The target is a YCII-related domain-containing protein from Devosia sp.

Target sequence: MRWIAIFTNKVNTQKLREAHLQAHLEYFSAQTKITLAGSTTPHGSSASNGGVWVIKDASYEEALKICEDDPFFIAGLRQRIDLFEYKVAPKFENAV

Starting nanobody, numbered sequentially along the chain: QVQLQESGGGLVQPGGSLRLSCAASGSGFVPILMGWYRQAPGKQREQVATISIIGTTDYADSVKGRFTISRDNAKNTVYLQMNSLKPEDTAVYYCNAEALDLGDDWFDSWGQGTQVTVSS

Predicted structure:
């Protein structure tokens, strides 16, 4: 199954980001099942408020574990994770 | 801002060895991918070797078995060990880093280059 994970960050996380960015990027770079990743920034803001991952070939429990083993999650940077099964239009199957 | 400083270039005889180093200086960024590119006179710049933050490497076919890339994440430094050098390896060698900053902006930086000359 394919999943979309939508991350919402806590406010005032700049110090947590600085402390854990290296470990987060090492973790992310080692994940072979993440097929799309990016950060989100609200309109009019200079600061990211979260991000999105697409995760392939996983059960719900495996996809959730991929999200929760992230150093950013462990450090308490994420306010919430919304994890939904993600069904892709056939034209875009190879984009995610 | 990221600044890249190469070192270790020079003149060497065929069959010789050189070790290039490139240090990324500055604050507020993490290099995801670091690597070496080279440009000989009259030729386009080509990838020589890259190494990811987790140590995954990629080499040009022309240098496989002769060159080894490595990195020290604590120092934000990448190294290129060049063995069994050939005249065809003569070029300016450029360091490149692709990085993410604390504001989640992706960027890349290039060094000024270091000359490697392989000649009898």
């Amino acid at each position: 199954m394919r999943w979309i994970a939508i991350f919402t960050n806590k406010v005032n996380t700049q110090k947590l980001r600085e402390a854990h960015l290296q470990a987060h990027l090492e973790y992310f770079s080692a994940q072979t099942k993440i097929t799309l990743a990016g950060s989100t920034t609200p309109h009019g803001s200079s600061a990211s408020n979260g991000g999105v991952w697409v995760i392939k070939d996983a059960s719900y429990e495996e996809a959730l574990k991929i999200c929760e083993d992230d150093p950013f999650f462990i450090a308490g940077l994420r306010q919430r994770i919304d994890l939904f099964e993600y069904k892709v239009a056939p034209k875009f199957e190879n984009a995610v | 801002q990221v600044q890249l400083q190469e070192s270790g270039g020079g003149l060497v005889q065929p069959g010789g060895s050189l070790r290039l180093s490139c240090a990324a200086s500055g604050s507020g960024f993490v290099p995801i991918l670091m690597g070496w590119y080279r440009q000989a006179p009259g030729k386009q710049r080509e990838q020589v070797a890259t190494i990811s933050i987790i140590g995954t490497t990629d080499y040009a076919d022309s240098v496989k078995g002769r060159f080894t890339i490595s990195r020290d994440n604590a120092k934000n430094t990448v190294y290129l060990q060049m063995n069994s050098l050939k005249p065809e390896d003569t070029a300016v060698y450029y360091c490149n880093a692709e990085a993410l900053d604390l504001g989640d902006d992706w960027f890349d930086s290039w060094g000024q280059g270091t000359q490697v000359t392989v000649s009898s």

All structures and binding outcomes described here were computed, not measured.

The first mutant carried G103→N in the nanobody's CDR3, where the glycine had no lasting contact with the target. Predicted affinity increased, making this the best design so far. The asparagine only grazed S48 in a target loop, but the neighbouring binder residue L102 gained contact with target R17. Replacing a flexible glycine may have steadied CDR3.

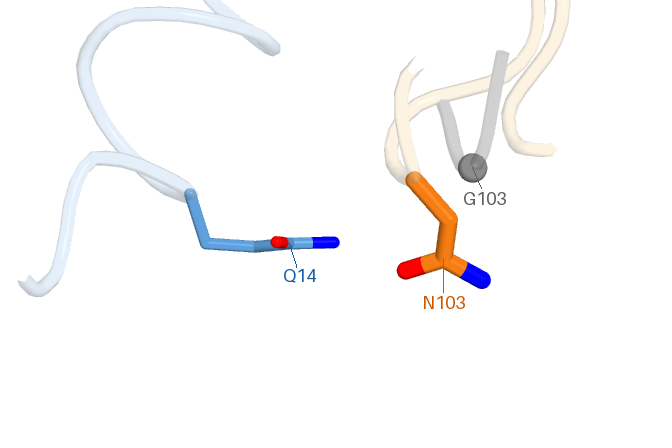
G103→N near target Q14, with the old residue in gray, the new one in orange and the target in blue. Each close-up shows one of several predicted models, with close polar atoms joined by dashes; the text follows the consensus of the predictions, so the two can differ.

Next came I32→A in CDR1. In the best design so far, this isoleucine lay against F28 on a target helix. The modelled interaction got much stronger, and the change was kept. The alanine settled against target L25, while binder W106 gained contact with F28. Trimming the side chain probably let the large tryptophan ring reach this hydrophobic patch.

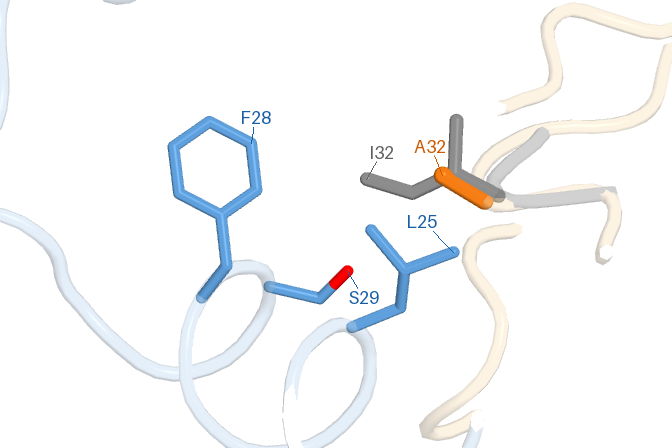
I32→A with target L25, F28 and S29.

S52→D altered a CDR2 serine that just brushed target S29. Predicted affinity stayed about the same, so the serine was retained. The aspartate made the same faint contact, suggesting that this spot could accept a negative charge but had little use for one.

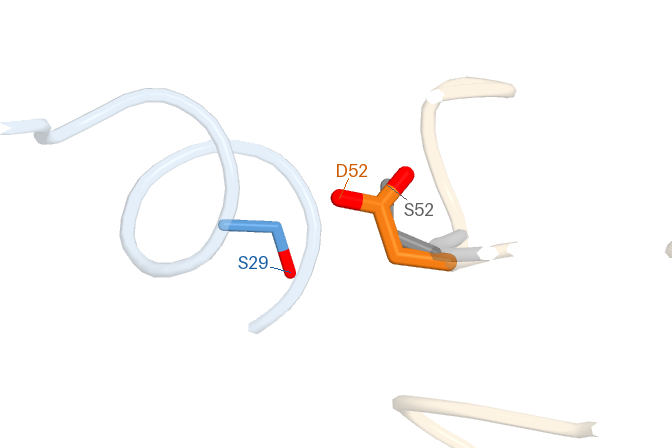
S52→D beside target S29.

In CDR3, D105→I replaced an aspartate with no consistent partner on the target. The modelled interaction was essentially unchanged, and the change was not kept. The isoleucine skimmed target S39 and T41, small polar residues that presumably offered little hydrophobic surface to bury.

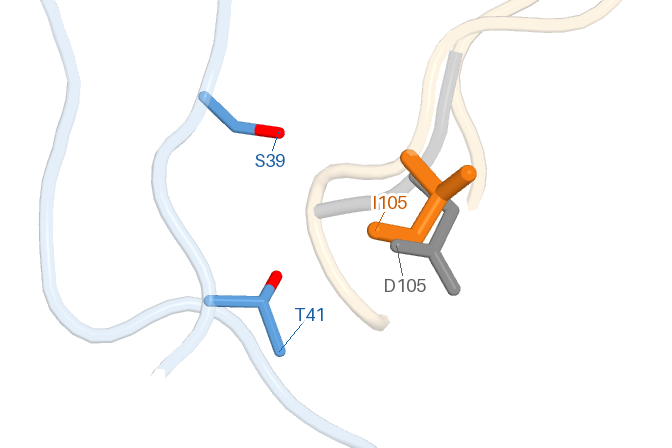
D105→I with target S39 and T41.

L100→I changed a CDR3 leucine that rested on the target's helical L21 and L25. Predicted affinity fell sharply. The isoleucine still reached both leucines, but binder A32 and W106 lost contact with target L25, and binder D104 no longer lay against target R17. Isoleucine branches closer to the backbone than leucine, and that difference in shape may have displaced its neighbours.

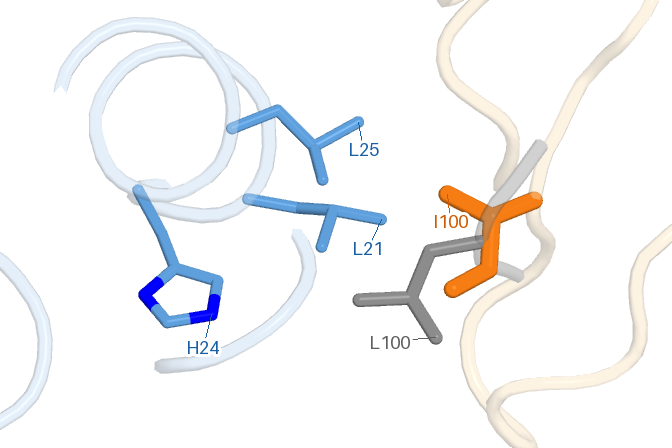
L100→I with target L21, H24 and L25.

With S52→A, the CDR2 serine at the edge of target S29 lost its hydroxyl group. The modelled interaction became much weaker. The alanine had no persistent target contact, but losing so faint a touch hardly explains the drop. Since aspartate was tolerated, a polar group here may help hold CDR2 in shape.

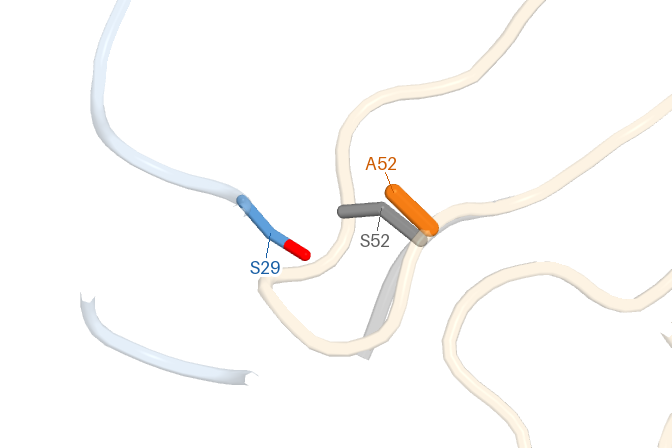
S52→A beside target S29.

The next mutant combined I54→M and L100→I. Binder I54, in CDR2, had covered target E26, S29 and A30, while L100 had sat on target L21 and L25. Predicted affinity decreased greatly. The nanobody could not be placed reliably on the target, leaving no new contacts to interpret. L100→I had been damaging alone, so the methionine's own effect remained unknown.

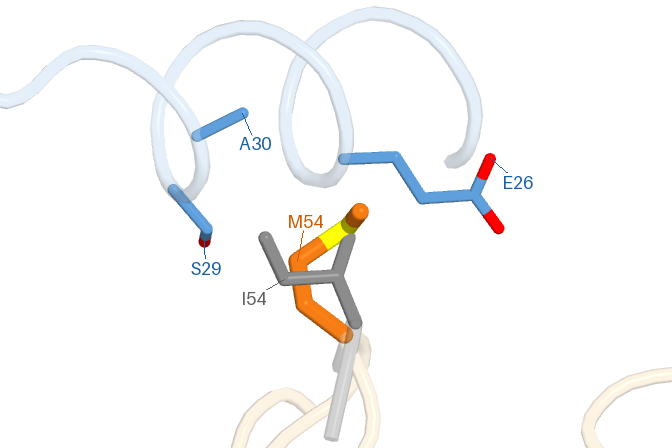
I54→M with target E26, S29 and A30.

V30→Y put an aromatic ring in CDR1, where the valine nestled against target L21, Q22 and L25. The result was a far weaker modelled interaction. The tyrosine touched the same residues, but binder L102 lost contact with target R17. The ring was probably too bulky to fit against the helix without shifting the nearby CDR3.

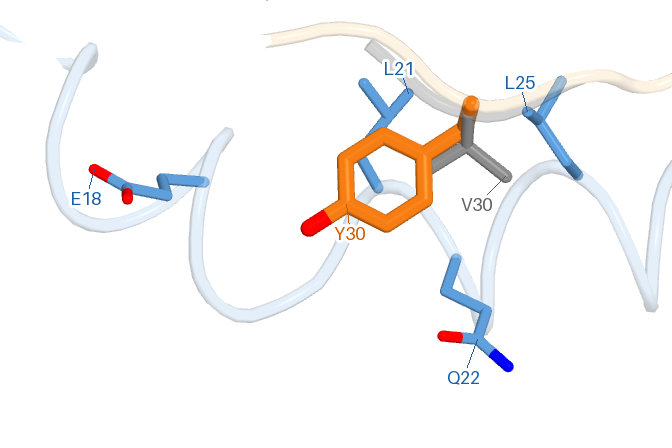
V30→Y with target E18, L21, Q22 and L25.

V30→L and L102→H were then tested together. The valine had contacted target L21, Q22 and L25, and the CDR3 leucine had lain along target R17 and E18. Predicted affinity decreased. Binder L30 kept the valine's partners, while H102 touched E18 and formed a backbone-mediated hydrogen bond with target Q14, but no longer rested on R17. Either the extra bulk at 30 or the lost contact at 102 could have been responsible.

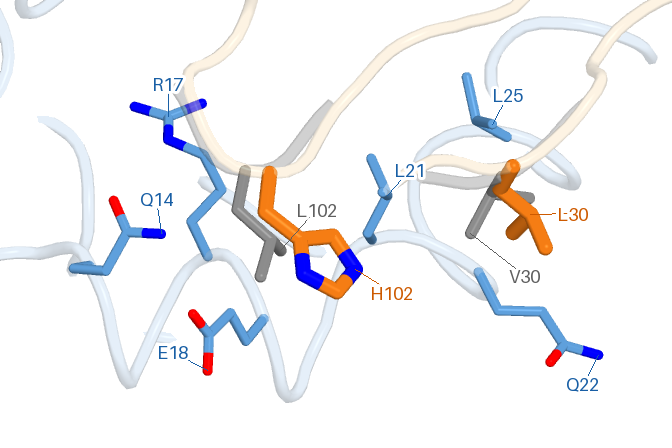
L102→H and V30→L with target Q14, R17, E18, L21, Q22 and L25.

V30→A shortened the binder side chain that met target L21, Q22 and L25. The modelled interaction weakened considerably. The alanine reached only L21, probably leaving a gap over the other two. Together with the tyrosine result, this suggested a site with a narrow size preference, which valine met well.

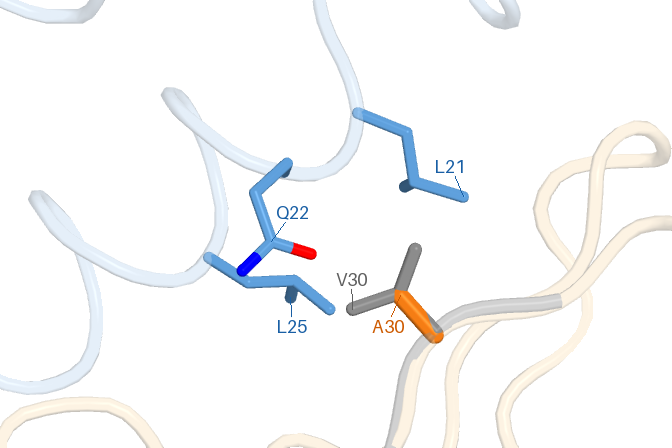
V30→A with target L21, Q22 and L25.

L102→E introduced an acid in place of the binder leucine lying on target R17 and E18. A large decrease in predicted affinity followed. The glutamate made a backbone-mediated hydrogen bond with target Q14, but it lost the contact with R17 and sat close to the negatively charged E18. Repulsion between the two acids likely added to the cost of removing the leucine.

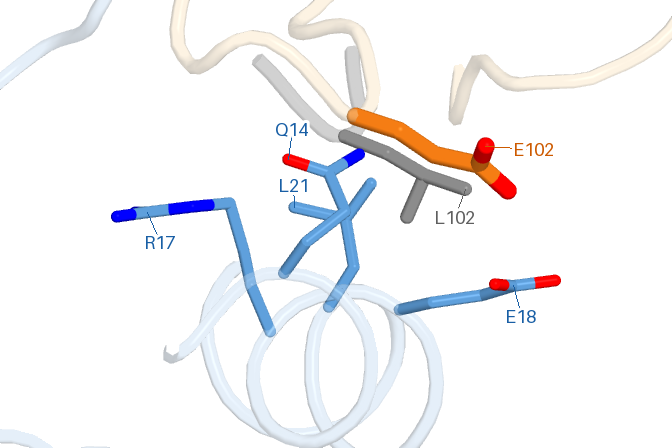
L102→E with target Q14, R17, E18 and L21.

L102→G removed the side chain that contacted target R17 and E18 altogether. The modelled interaction got weaker. The glycine's backbone hydrogen-bonded to R17, but binder D104 lost its salt bridge to R17 along with its hydrogen bond and close contact with target S48. The loop had probably become looser as well as covering less of the helix.

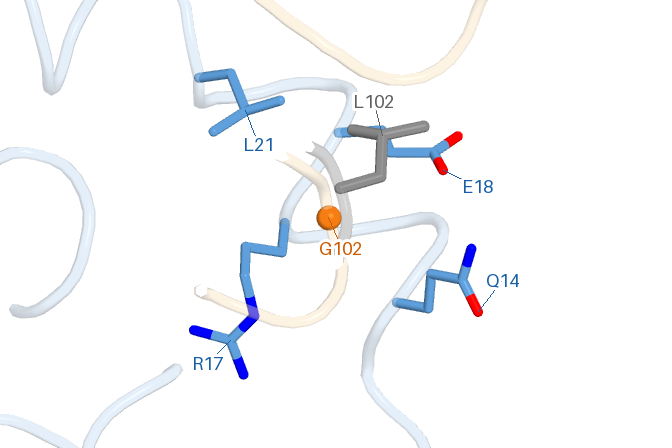
L102→G with target Q14, R17, E18 and L21.

Another mutant paired F29→L with D104→I. Binder F29, in CDR1, had only grazed target L21. Binder D104 had a salt bridge with target R17, a backbone-mediated hydrogen bond with S39 and a hydrogen bond with S48, and lay against all three. Predicted affinity dropped steeply, and no dependable binding arrangement emerged. A branched hydrophobic residue may have fitted poorly in that polar spot, or the phenylalanine may have been supporting CDR1, but the two effects could not be separated.

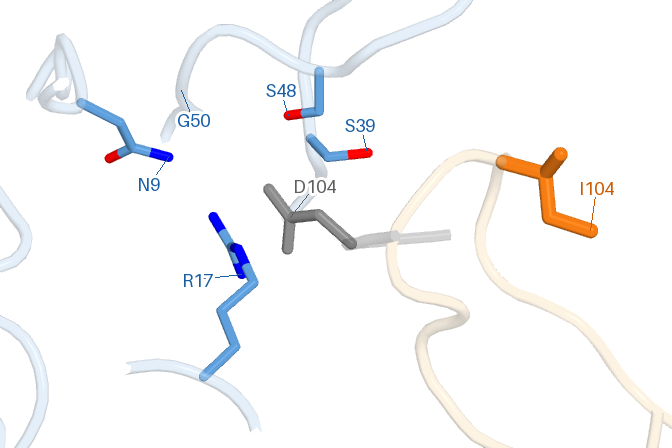
D104→I laid onto the earlier design's pose, with target N9, R17, S39, S48 and G50.

L102→N placed a neutral polar residue where the binder leucine met target R17 and E18. Predicted affinity went down. The asparagine touched E18 and gained a backbone-mediated hydrogen bond with target Q14, but gave up R17. Arginine and glutamate have hydrocarbon stretches below their charged tips, and leucine probably covered these better.

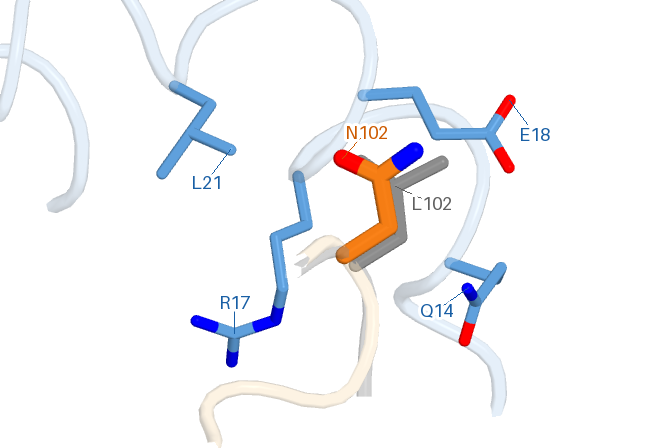
L102→N with target Q14, R17, E18 and L21.

In CDR2, I54→Y enlarged the residue spanning target E26, S29 and A30. This made the modelled interaction much weaker. The tyrosine kept S29 and A30 but lost E26, and over in CDR3, L102 came away from target R17. That distant loss suggested that the ring had shifted how the whole nanobody sat.

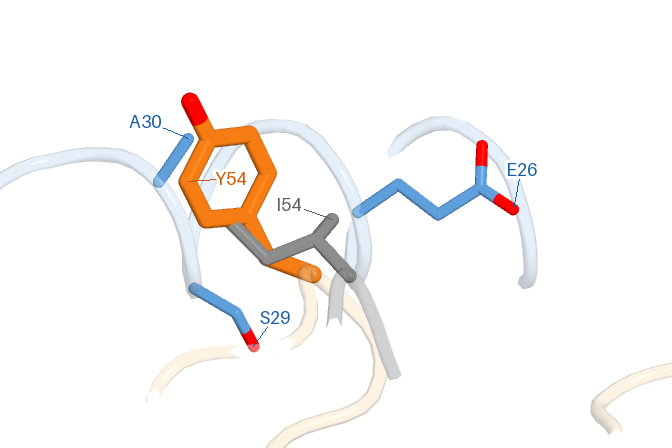
I54→Y with target E26, S29 and A30.

L102→A left just a methyl group in place of the binder side chain on target R17 and E18. Predicted affinity was lower. The alanine still touched E18, and its backbone hydrogen-bonded to R17. It was nonpolar like leucine, but apparently too short to cover both residues.

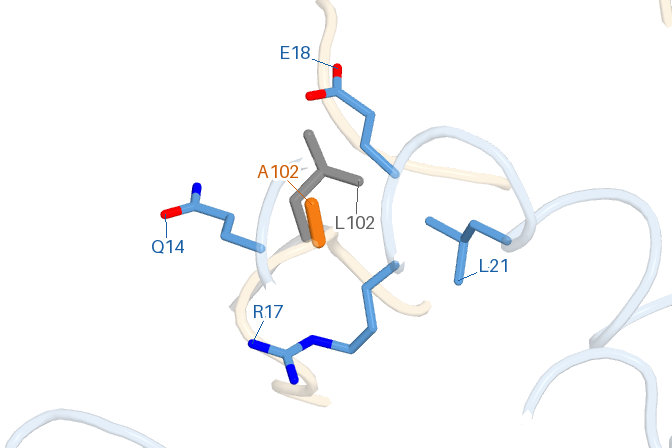
L102→A with target Q14, R17, E18 and L21.

N103→D and D104→G changed adjacent CDR3 residues. The asparagine had lightly touched target Q14 and S48, while the aspartate held the salt bridge to target R17 and the hydrogen bonds with S39 and S48. The modelled interaction got stronger, and both changes were carried forward. Binder D103 formed a backbone-to-backbone hydrogen bond with S48, G104 kept a backbone hydrogen bond to S39, and L102 gained contact with Q14. The salt bridge was therefore dispensable in this pairing. Glycine may have let the loop bend into a closer fit, though neither change was tested alone.

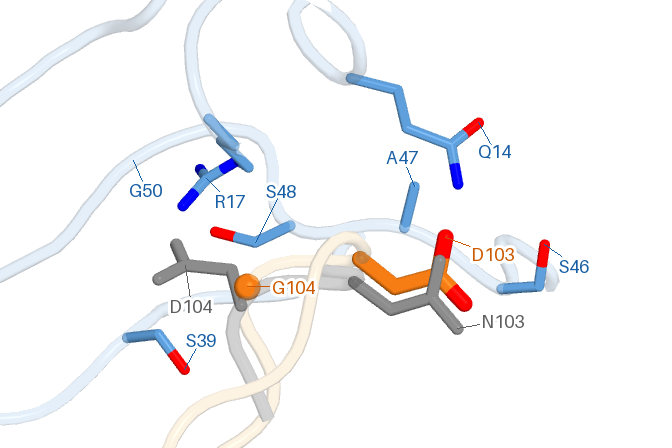
N103→D and D104→G with target Q14, R17, S39, S46, A47, S48 and G50.

F29→G and L102→I were applied to that design. Binder F29 had marginal contact with target L21, and L102 now lay across target Q14, R17 and E18. Predicted affinity decreased by a wide margin. G29 made no lasting target contact. I102 stayed on Q14 and E18 but met R17 only through a backbone hydrogen bond, and binder D103 gained a hydrogen bond to Q14. A loosened CDR1, a poorer fit at 102 or both could account for the result.

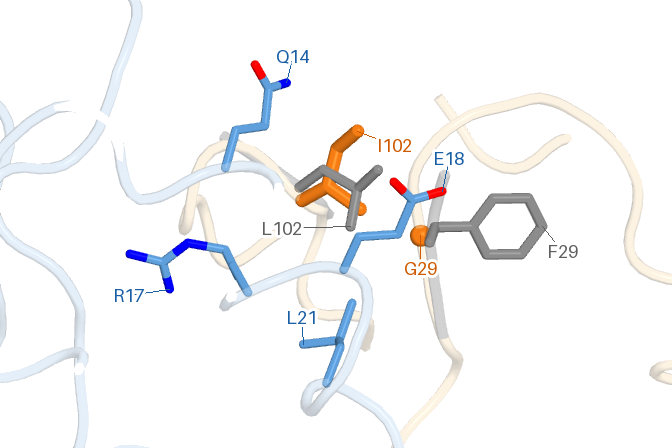
L102→I and F29→G with target Q14, R17, E18 and L21.

The best design overall was the N103→D, D104→G mutant, which differed from the starting nanobody by I32→A, G103→D and D104→G. Its predicted affinity was much higher than at the start, and its interface was modelled with confidence.

Final sequence: QVQLQESGGGLVQPGGSLRLSCAASGSGFVPALMGWYRQAPGKQREQVATISIIGTTDYADSVKGRFTISRDNAKNTVYLQMNSLKPEDTAVYYCNAEALDLDGDWFDSWGQGTQVTVSS

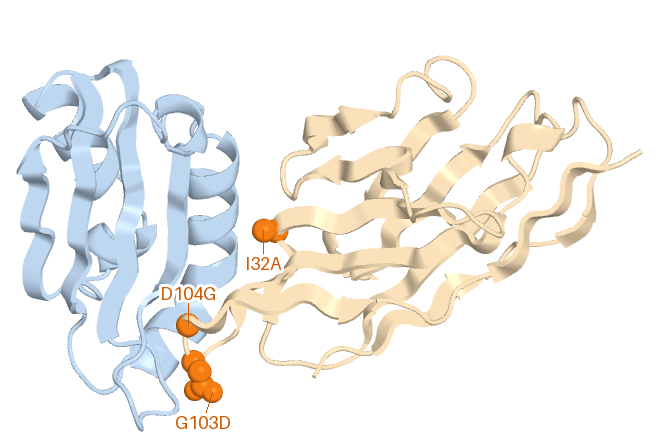
The final complex, with the target in pale blue, the binder in pale orange and the side chains that differ from the start as orange spheres.

For this target, the predictions favored closely fitted hydrophobic side chains over the helical patch of L21, L25 and F28. On the binder, that meant valine at 30, leucine at 100 and a small alanine at 32, which appeared to make room for W106 against target L25, F28 and G38. Binder I53 and I54 extended the contact over target L25, E26, S29 and A30. At the other end, leucine at 102 covered target Q14, R17 and E18, while D103 and G104 made backbone hydrogen bonds with target S48 and S39. Position 52 did best with a small polar residue, and isoleucine at 105 added nothing.

The predictions argued against tyrosine at binder positions 30 and 54, alanine at 30 and 52, and isoleucine at 100. They also disfavored small or polar residues at 102, especially an acid next to target E18. Binder F29 is more safely left alone, although it was only ever changed alongside another residue.